# Antibody mutations at the interface with a Lokiarchaeota reverse transcriptase-like protein

The target is a reverse transcriptase-like protein from Candidatus Lokiarchaeota archaeon.

Target sequence: MVEPLKIYIDGASRGNPGPASCAYLIQKDGKIIKKEARFLGKKTNNEAEYHGIIMALTRAKKYTNDIVYLHSDSQLAIRQLKGEYKVRAANLRMLFNRVKNLLENFENYKLFHLNRDDEFIKICDKMCNDTLDSQGF

Starting antibody Fv, numbered sequentially along each chain: VH: EVKLLESGGGLVQPGGSQKLSCAASGFTVKDSDMSWVRQAPGKGLEWIGEIQNGGGKANYTPSLKDKFIISRDNAKNTLYLQMSKVRSEDTALYYCARETVEGLGYWGQGTTLTVSS VL: DIVMTQAAFSNPVTLGTSASISCRSSKSLSYGNGYSYFYWYLQKPGQSPQLLIYQTSNRASGVPDRFSSSGSGTDFTLRISRVEAEDVGVYYCAQFSGLRYTFGGGTKLEIK

Co-folded model of the target and the binder:
């Protein structure tokens, strides 16, 4: 069985909406092989999370076409992507549709919610906060 | 309210084929990862496989891969389990289940398949 | 393949006391950051399975706080404080890896 590419996501907004950032890391075989953060301008927390997922899945295509495990501490985003919650806001629906399309680039994918105390989620959270701090927010 | 109702069980001859159904309501089958799990009389749970959200790719327990085909009919909001060349060890209660963020969070009541000799 | 091993029966318990149910995997389930895709299910007599615990220690929606779970690597434990009559049934552990779930054999909880 091919080992999955594991992706961990965080999005942050100071003010919700407010100055926002997203971050991801990609782990394979127990090692972090890529991490990236980006300032997003004015966004909600939910928008920031979805932007992080998009950025991560776009990068993940460079590493695999096979198995991706996506992890987020956003129950909203994960439940929406798993069909448990409807996506009503137009901005979120556009981002949701982009994620659904990107997921189809992989042979198999699984989506997981993790608590914020997860080691890799914490790294992404720090990256988000550092990005906002560097912008003076 | 999420509901799952399996049907199509009953008595089947060895070597025969059978198709089980799982009618779903309260959610859209196409938008969920859906599983089949079986339980032989007096035995534990055995995961058969799943059909994934979206594009509908199926994954199976490797030893069961050539026996079962999982499919769905999105217009009928129904999940299926096709079995071929059934044997006595396929006698079991067959459940469908819906995966949530928490795992296999919703289960039907199951439908019993009995393979007679 | 990963094998999940449980004793078929728990020690019988008195109502209102605590019970523990163990599960052992044939391979470590911890991965990189100690994360485990590990679950507990309860099947009450004559009923379908119901999810109790996901990701090792998170209670599923509607599960009373007298249920708790911990573990890592190969050893996992479900604990039930203040056992009630409605807790009778078979408890299954499960893990997710290789794009599949694997269930343990189940442990029957018995009341004295």
């Amino acid at each position: 069985m091919v080992e999955p590419l594991k992706i961990y996501i965080d999005g942050a907004s100071r003010g919700n909406p407010g100055p926002a950032s997203c971050a991801y890391l990609i782990q394979k075989d127990g090692k972090i092989i890529k991490k990236e953060a980006r300032f997003l301008g004015k966004k909600t927390n939910n928008e920031a999370e979805y932007h992080g997922i998009i950025m991560a899945l776009t990068r993940a295509k460079k590493y695999t076409n096979d198995i991706v495990y996506l992890h987020s501490d956003s129950q909203l985003a994960i439940r929406q992507l798993k069909g448990e919650y409807k996506v009503r806001a137009a901005n979120l629906r556009m981002l949701f549709n982009r994620v659904k399309n990107l997921l189809e680039n992989f042979e198999n994918y699984k989506l997981f919610h993790l608590n914020r105390d997860d080691e890799f989620i914490k790294i992404c959270d720090k990256m988000c906060n550092d990005t906002l701090d560097s912008q003076g927010f | 309210e999420v509901k799952l109702l399996e049907s199509g069980g009953g008595l089947v001859q060895p070597g025969g084929s059978q198709k089980l159904s799982c009618a779903a309501s309260g959610f859209t089958v196409k938008d969920s990862d859906m599983s089949w799990v079986r339980q032989a009389p007096g035995k534990g749970l055995e995961w058969i496989g799943e059909i994934q959200n979206g594009g509908g790719k199926a994954n199976y327990t490797p030893s069961l891969k050539d026996k079962f085909i999982i499919s769905r009919d999105n217009a009928k909001n129904t999940l299926y389990l096709q079995m071929s060349k059934v044997r006595s060890e396929d006698t079991a209660l067959y459940y469908c289940a819906r995966e949530t963020v928490e795992g296999l969070g919703y289960w039907g009541q199951g439908t019993t398949l009995t393979v007679s000799s | 393949d990963i094998v999940m091993t449980q004793a078929a029966f728990s020690n019988p318990v008195t109502l209102g006391t605590s019970a523990s149910i163990s599960c052992r995997s044939s391979k470590s389930l911890s991965y990189g950051n100690g994360y485990s895709y590990f679950y507990w299910y309860l099947q009450k007599p004559g009923q379908s399975p119901q999810l109790l615990i996901y990701q090792t220690s998170n209670r599923a929606s509607g599960v009373p706080d007298r249920f708790s779970s911990s573990g890592s690597g190969t050893d996992f434990t479900l604990r039930i404080s203040r056992v009630e009559a409605e807790d009778v049934g078979v408890y299954y552990c499960a893990q997710f890896s290789g794009l599949r779930y694997t269930f343990g054999g189940g442990t029957k909880l018995e009341i004295k």

All structures, and all gains, losses and ties in binding, are computational estimates rather than measurements.

## CDR-L1 and CDR-H2

The VL Tyr35Phe candidate is compared with the starting design, which serves as the first reference, and its predicted binding is equivalent. Both rings pack against target Leu114 from CDR-L1, so the hydroxyl appears dispensable in this setting. Tyr35 is retained.

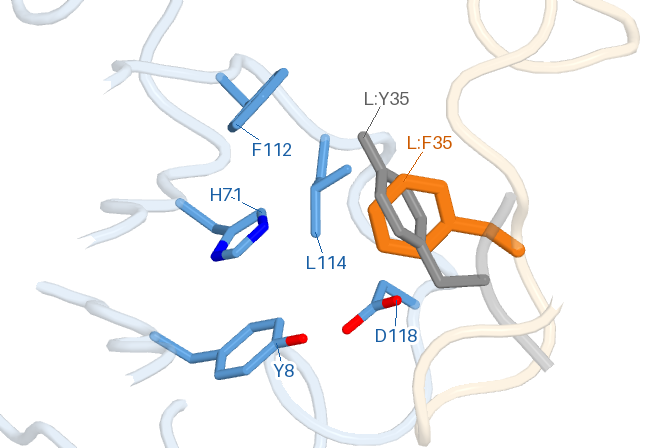
VL Tyr35Phe near target Leu114 and Asp118, with the old side chain in gray, the new one in orange and target residues in blue. Throughout, dashed lines are the polar contacts of just the one model drawn; a bond that most other predictions lack is treated as absent in the text.

Together, VH Gly54Lys and Gly55Arg are predicted to strengthen binding. The two CDR-H2 glycines only graze target Glu104. Arg55 now hydrogen-bonds to the backbone of target loop residues Phe106 and Glu107, while Lys54 lightly contacts target Lys100. Elsewhere, VL Tyr54 gains hydrogen bonds to target Gln75 and His113, although VH Asp33 loses a salt bridge and VH Asn53 loses hydrogen bonds. Long, positive side chains plausibly suit this acidic patch and its backbone carbonyls, but neither mutation is isolated. The pair becomes part of the reference.

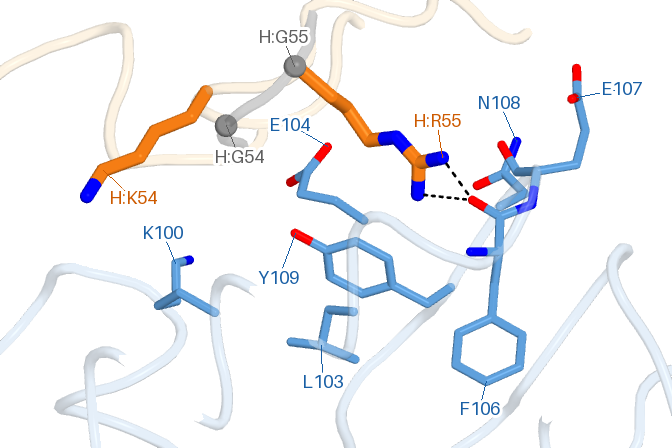
VH Gly54Lys and Gly55Arg near target Lys100, Glu104, Phe106 and Glu107.

## CDR-H2 and the VL loops

With VH Arg55Tyr and VL Leu99Gln in the binder, predicted affinity falls. Tyr55 gives up the arginine's backbone hydrogen bonds and merely brushes target Glu104. In CDR-L3, Leu99 packs against target Met1, Ile67, Tyr69 and Asn108, whereas Gln99 packs only against Ile67 and hydrogen-bonds to Tyr69 and Asn108. VH Lys54 gains contacts, but VH Gln52 and Asn59 lose hydrogen bonds. Either a weaker hold on the target loop or reduced nonpolar packing could be responsible, and neither mutation is kept.

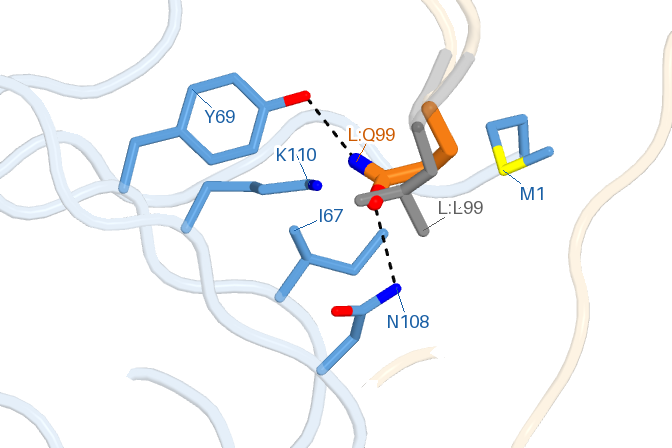
VL Leu99Gln near target Met1, Ile67, Tyr69 and Asn108.

The candidate carrying VL Gly32Met and Tyr37Phe is expected to lose affinity. Met32 adds packing against target Gly30 and Phe120, where glycine made little contact. Tyr37, also in CDR-L1, lies on the target's strands, packing against Tyr69 and Phe112 and hydrogen-bonding to His71. Phe37 keeps Phe112 and reaches Leu114, but loses the other two partners. That loss is a likely cause, although the methionine may contribute. The reference is unchanged.

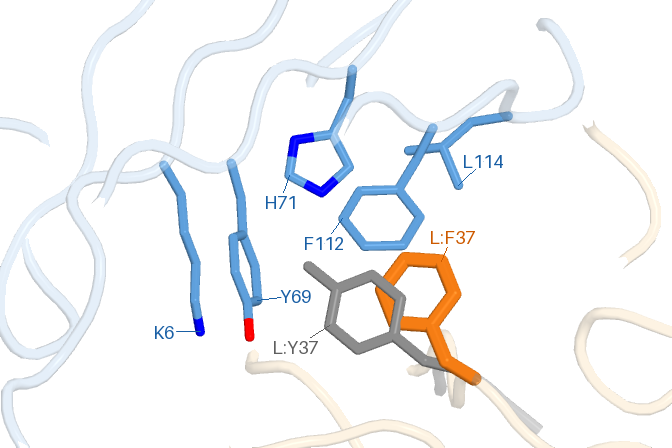
VL Tyr37Phe near target Tyr69, His71, Phe112 and Leu114.

When VH Asn53Pro and VL Tyr31Ser are introduced, the reference is predicted to be outperformed. Pro53 trades a hydrogen bond to target Tyr109 for glancing contact with Glu104 and Tyr109. Ser31, like the tyrosine, only skims target Lys6 and Gln27. The direct contacts therefore do not explain the gain. Proline may stiffen CDR-H2 in a useful shape, since neighboring VH Gln52 and Lys54 gain packing against target Asn108 and Glu104, though VH Lys57 loses its salt bridge to Glu107. VH Asp33 also recovers its salt bridge to target Lys82. Both mutations are carried forward, with their separate contributions unresolved.

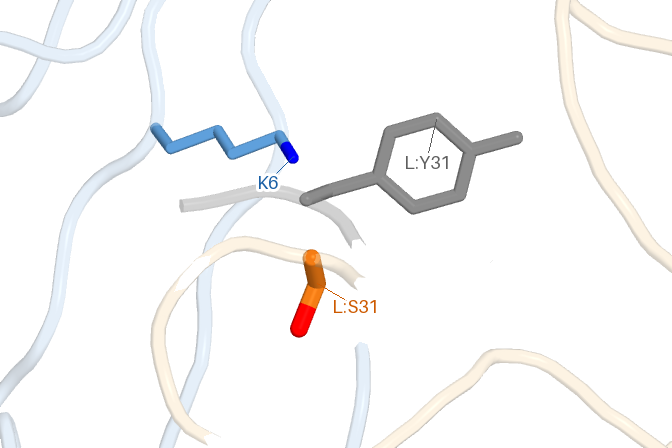
VL Tyr31Ser near target Lys6.

## CDR-L3 and CDR-L1 at the periphery

After VL Gly98Arg, the binder shows parity with the reference in computed affinity. The CDR-L3 glycine has only faint contact with target Met1 and Tyr69, while arginine packs against Met1 and forms a salt bridge with Glu3. A charge pair at a possibly mobile chain end may barely repay the cost of displacing water and ordering the side chains. Gly98 stays.

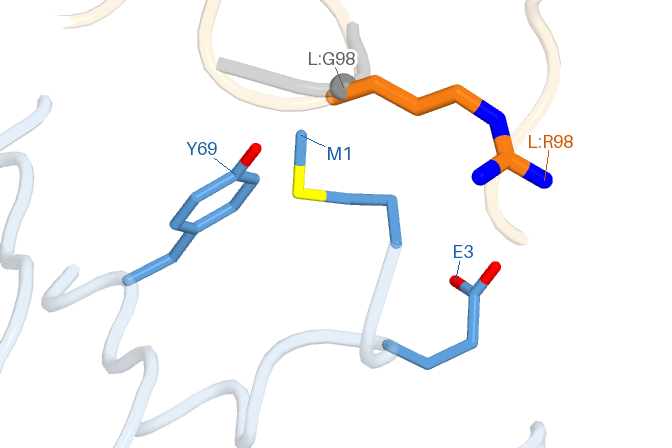
VL Gly98Arg near target Met1, Glu3 and Tyr69.

Set against the reference, VL Gly32Tyr is judged equivalent in modelled binding. Glycine sits loosely by target Glu119 and Phe120, whereas the tyrosine ring rests on Asp29 and Gly30. The position evidently has room for bulk, but this added contact seems to be worth little. The mutation is not adopted.

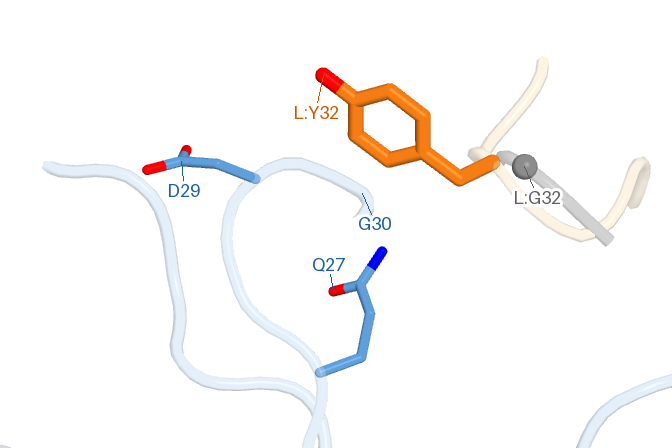
VL Gly32Tyr near target Gln27, Asp29 and Gly30.

## CDR-H3 and CDR-L1

The combination of VH Glu102Asp and VL Tyr39Gly is predicted to weaken binding. The shorter CDR-H3 acid preserves the salt bridge to Arg79 on a target helix. Tyr39 has only marginal contact with target Phe112, and glycine has no persistent contact. Several interactions elsewhere disappear, including VL Tyr35 packing against target Asp118. Removing the Tyr39 ring may leave nearby binder loops less well supported, but a cost from Asp102 cannot be excluded. Both mutations are discarded.

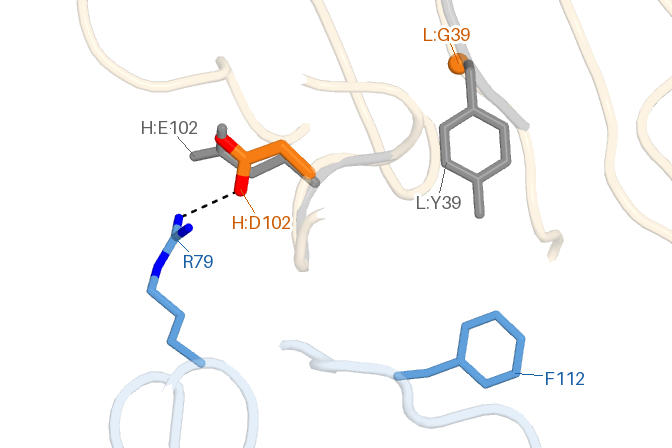
VH Glu102Asp and VL Tyr39Gly near target Arg79 and Phe112.

With VL Tyr37His alone, modelled affinity drops. Histidine keeps the hydrogen bond to target His71 and the packing against Phe112, but no longer packs against Tyr69. Preserving the hydrogen bond is thus insufficient. The earlier Phe37 candidate also lacks the Tyr69 contact, which suggests that tyrosine's size and hydroxyl together fit it to this site. Tyr37 remains.

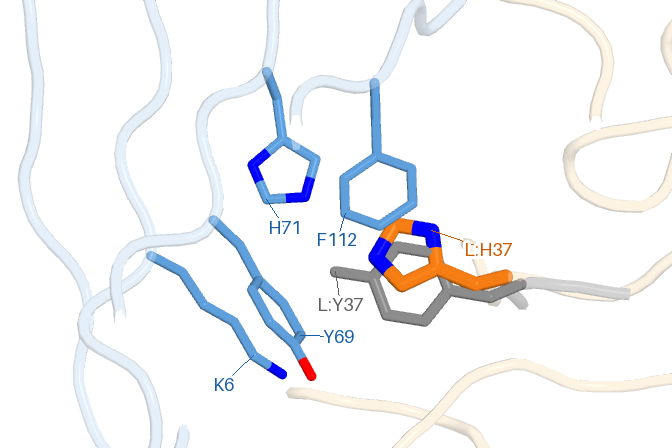
VL Tyr37His near target Tyr69, His71 and Phe112.

The candidate with VH Thr100Asp and VL Gly32Arg is expected to give up affinity. Arg32 improves on glycine's sparse contacts by hydrogen-bonding to the target Gly30 backbone and packing against Phe120. In CDR-H3, Asp100 still lies against target Glu84, as threonine does, but now brings two negative charges together. Repulsion is a plausible cause, though the pairing prevents a firm assignment. The reference stands.

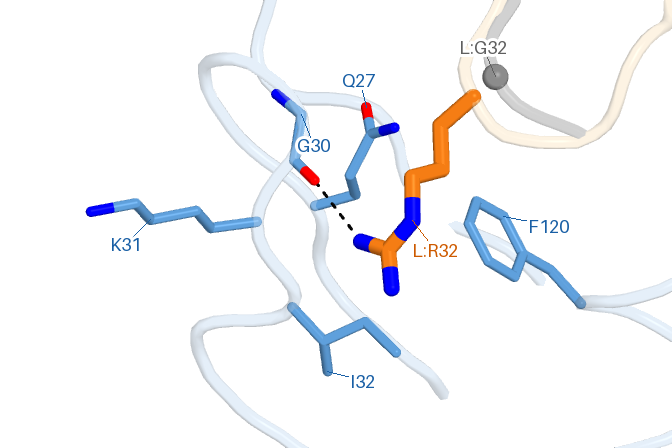
VL Gly32Arg near target Gly30 and Phe120.

If VL Asn33Ile and Tyr37Gln go in together, the reference is predicted to remain the better binder. Asn33 hydrogen-bonds to target Asp118 and packs against Phe120, while isoleucine holds no stable contact. Gln37 keeps only the Phe112 packing, losing target Tyr69 and His71. CDR-L1 thus loses polar and aromatic contacts at both positions, and either could matter. Neither mutation is retained.

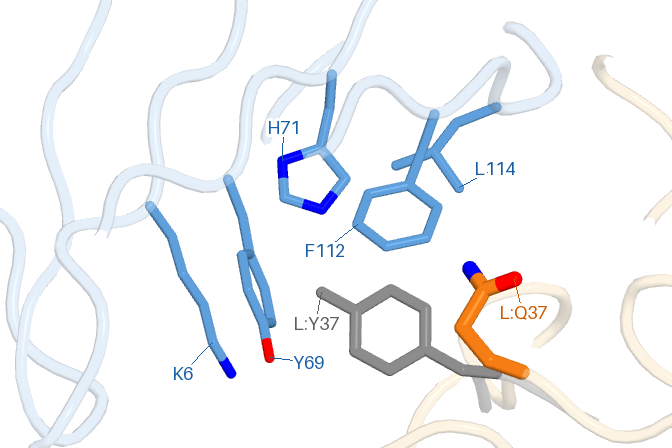
VL Tyr37Gln near target Tyr69, His71 and Phe112.

After VH Glu102Trp, the binder shows a computed loss in affinity. The salt bridge to target Arg79 gives way to tenuous contact with Gln75 and Arg79, and the salt bridge between VH Asp33 and target Lys82 also disappears. The large, neutral ring appears to find no packing that compensates for the lost charge. Glu102 is kept.

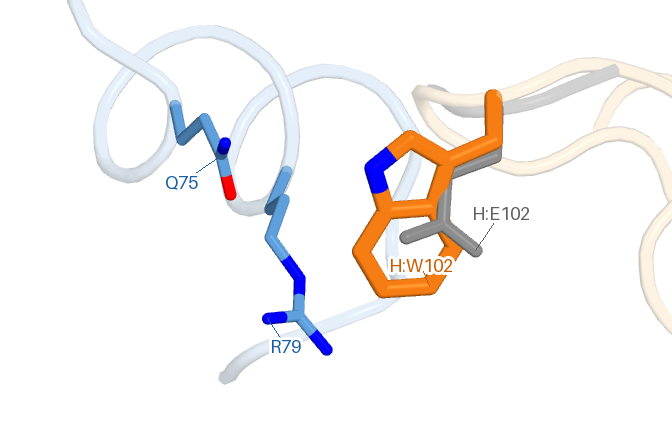
VH Glu102Trp near target Gln75 and Arg79.

## The VH loops and CDR-L1

Compared with the reference, the candidate combining VH Arg55Lys and Thr100Asp is judged worse in predicted binding. Arg55 here forms a salt bridge with target Glu104 and a hydrogen bond to the Phe106 backbone. Lys55 bonds to the backbone of both residues and packs against Glu104, but lacks the salt bridge. Asp100 again places its charge beside target Glu84. Both Asp100 candidates fare worse, consistent with repulsion, although each carries a second mutation. Arg55 and Thr100 stay.

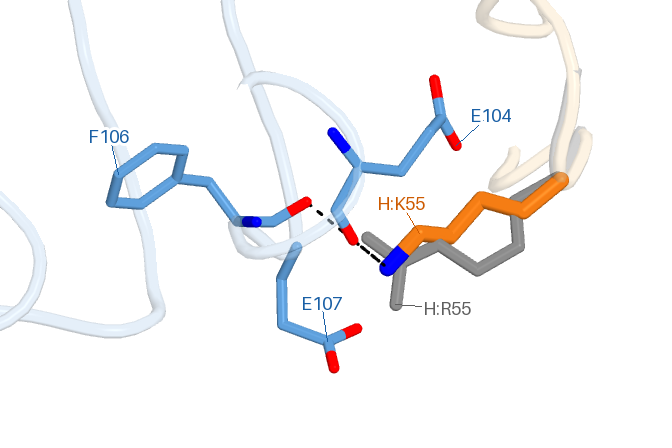
VH Arg55Lys near target Glu104, Phe106 and Glu107.

On its own, VH Asp33Phe is predicted to strengthen binding. This CDR-H1 position exchanges salt bridges with target Lys82 and Lys110 for packing against strand residues Tyr109 and Lys110. VH Gln52 shifts from target Asn108 to Tyr109 and the Glu107 backbone, and VH Lys54 gains a hydrogen bond to target Asn101. VH Glu99 still pairs with both target lysines, and VH Glu50 with Lys110. The aspartate may therefore be redundant, leaving the position better used by a ring that covers nonpolar surface, including the lysine's hydrocarbon stem. This candidate becomes the reference.

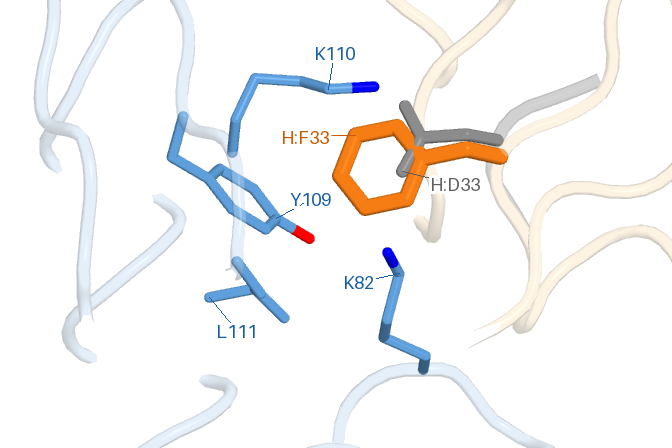
VH Asp33Phe near target Lys82, Tyr109 and Lys110.

With VL Tyr35Gln in the binder, predicted affinity holds. In this reference, Tyr35 hydrogen-bonds to target Asp117 and packs against Asp118. Glutamine loses the hydrogen bond but packs against Leu114 and Asp118, while VL Tyr54 regains hydrogen bonds to target Gln75 and His113. Alongside the neutral Phe35 result, this suggests a tolerant position. Tyr35 is retained.

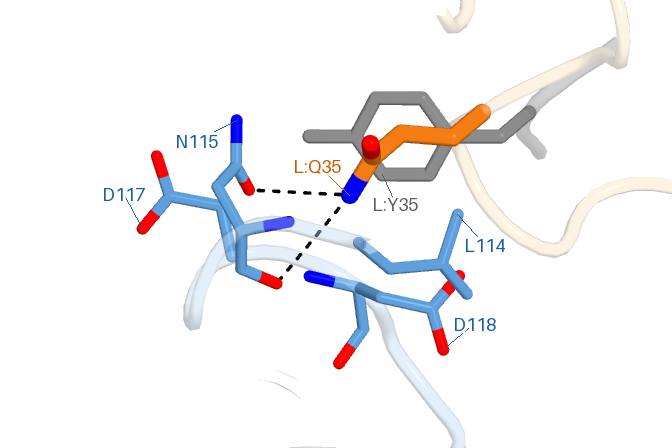
VL Tyr35Gln near target Leu114, Asp117 and Asp118.

## The resulting design

The best design carries VH Asp33Phe, Asn53Pro, Gly54Lys and Gly55Arg, together with VL Tyr31Ser. Its predicted binding is far better than that of the starting design, and its interface is modelled with confidence.

Final sequence: VH: EVKLLESGGGLVQPGGSQKLSCAASGFTVKDSFMSWVRQAPGKGLEWIGEIQPKRGKANYTPSLKDKFIISRDNAKNTLYLQMSKVRSEDTALYYCARETVEGLGYWGQGTTLTVSS VL: DIVMTQAAFSNPVTLGTSASISCRSSKSLSSGNGYSYFYWYLQKPGQSPQLLIYQTSNRASGVPDRFSSSGSGTDFTLRISRVEAEDVGVYYCAQFSGLRYTFGGGTKLEIK

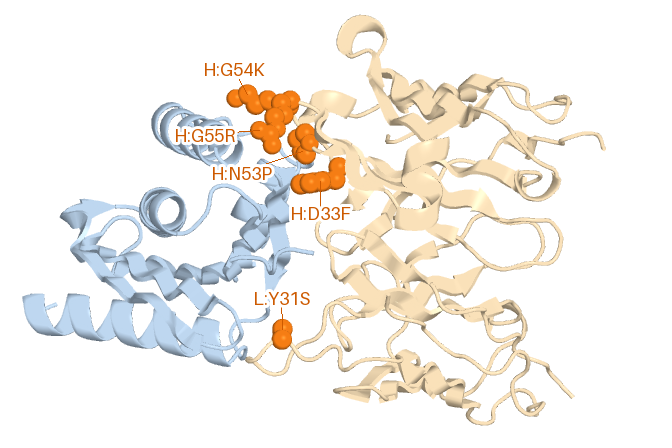
The whole final complex, with the target in pale blue, the binder in pale orange and side chains that differ from the start as orange spheres.

## What the predictions favor against this target

On the target's strands, the predictions favor aromatic and nonpolar packing. VH Phe33 covers target Tyr109 and Lys110, and it is the only gain traced to a single mutation. VL Tyr37 engages target Tyr69, His71 and Phe112, supported by VL Phe96 on the same face and VL Leu99 against Ile67 and Asn108.

Around target Glu104 to Glu107, they favor long, positive hydrogen-bond donors at VH 54 and 55, with arginine at 55. Proline at VH 53 and serine at VL 31 are favored as a pair.

Other contacts in the final model come from residues left unchanged. VH Glu50 and Glu99 supply the acids for target Lys110 and Lys82, VH Val101 packs against the helix bearing Ile78 and Arg79, and VL Asn33 hydrogen-bonds to Asp118. Glutamate is preferred to tryptophan at VH 102, although its salt bridge to Arg79 is not among the final model's contacts.

The predictions argue against replacing VL Tyr37 and, less firmly because the mutations were paired, against an acid at VH 100 beside target Glu84, glycine at VL 39 or isoleucine at VL 33. The substitutions tried singly at VL 32, 35 and 98 bring no predicted benefit, even where they add contacts.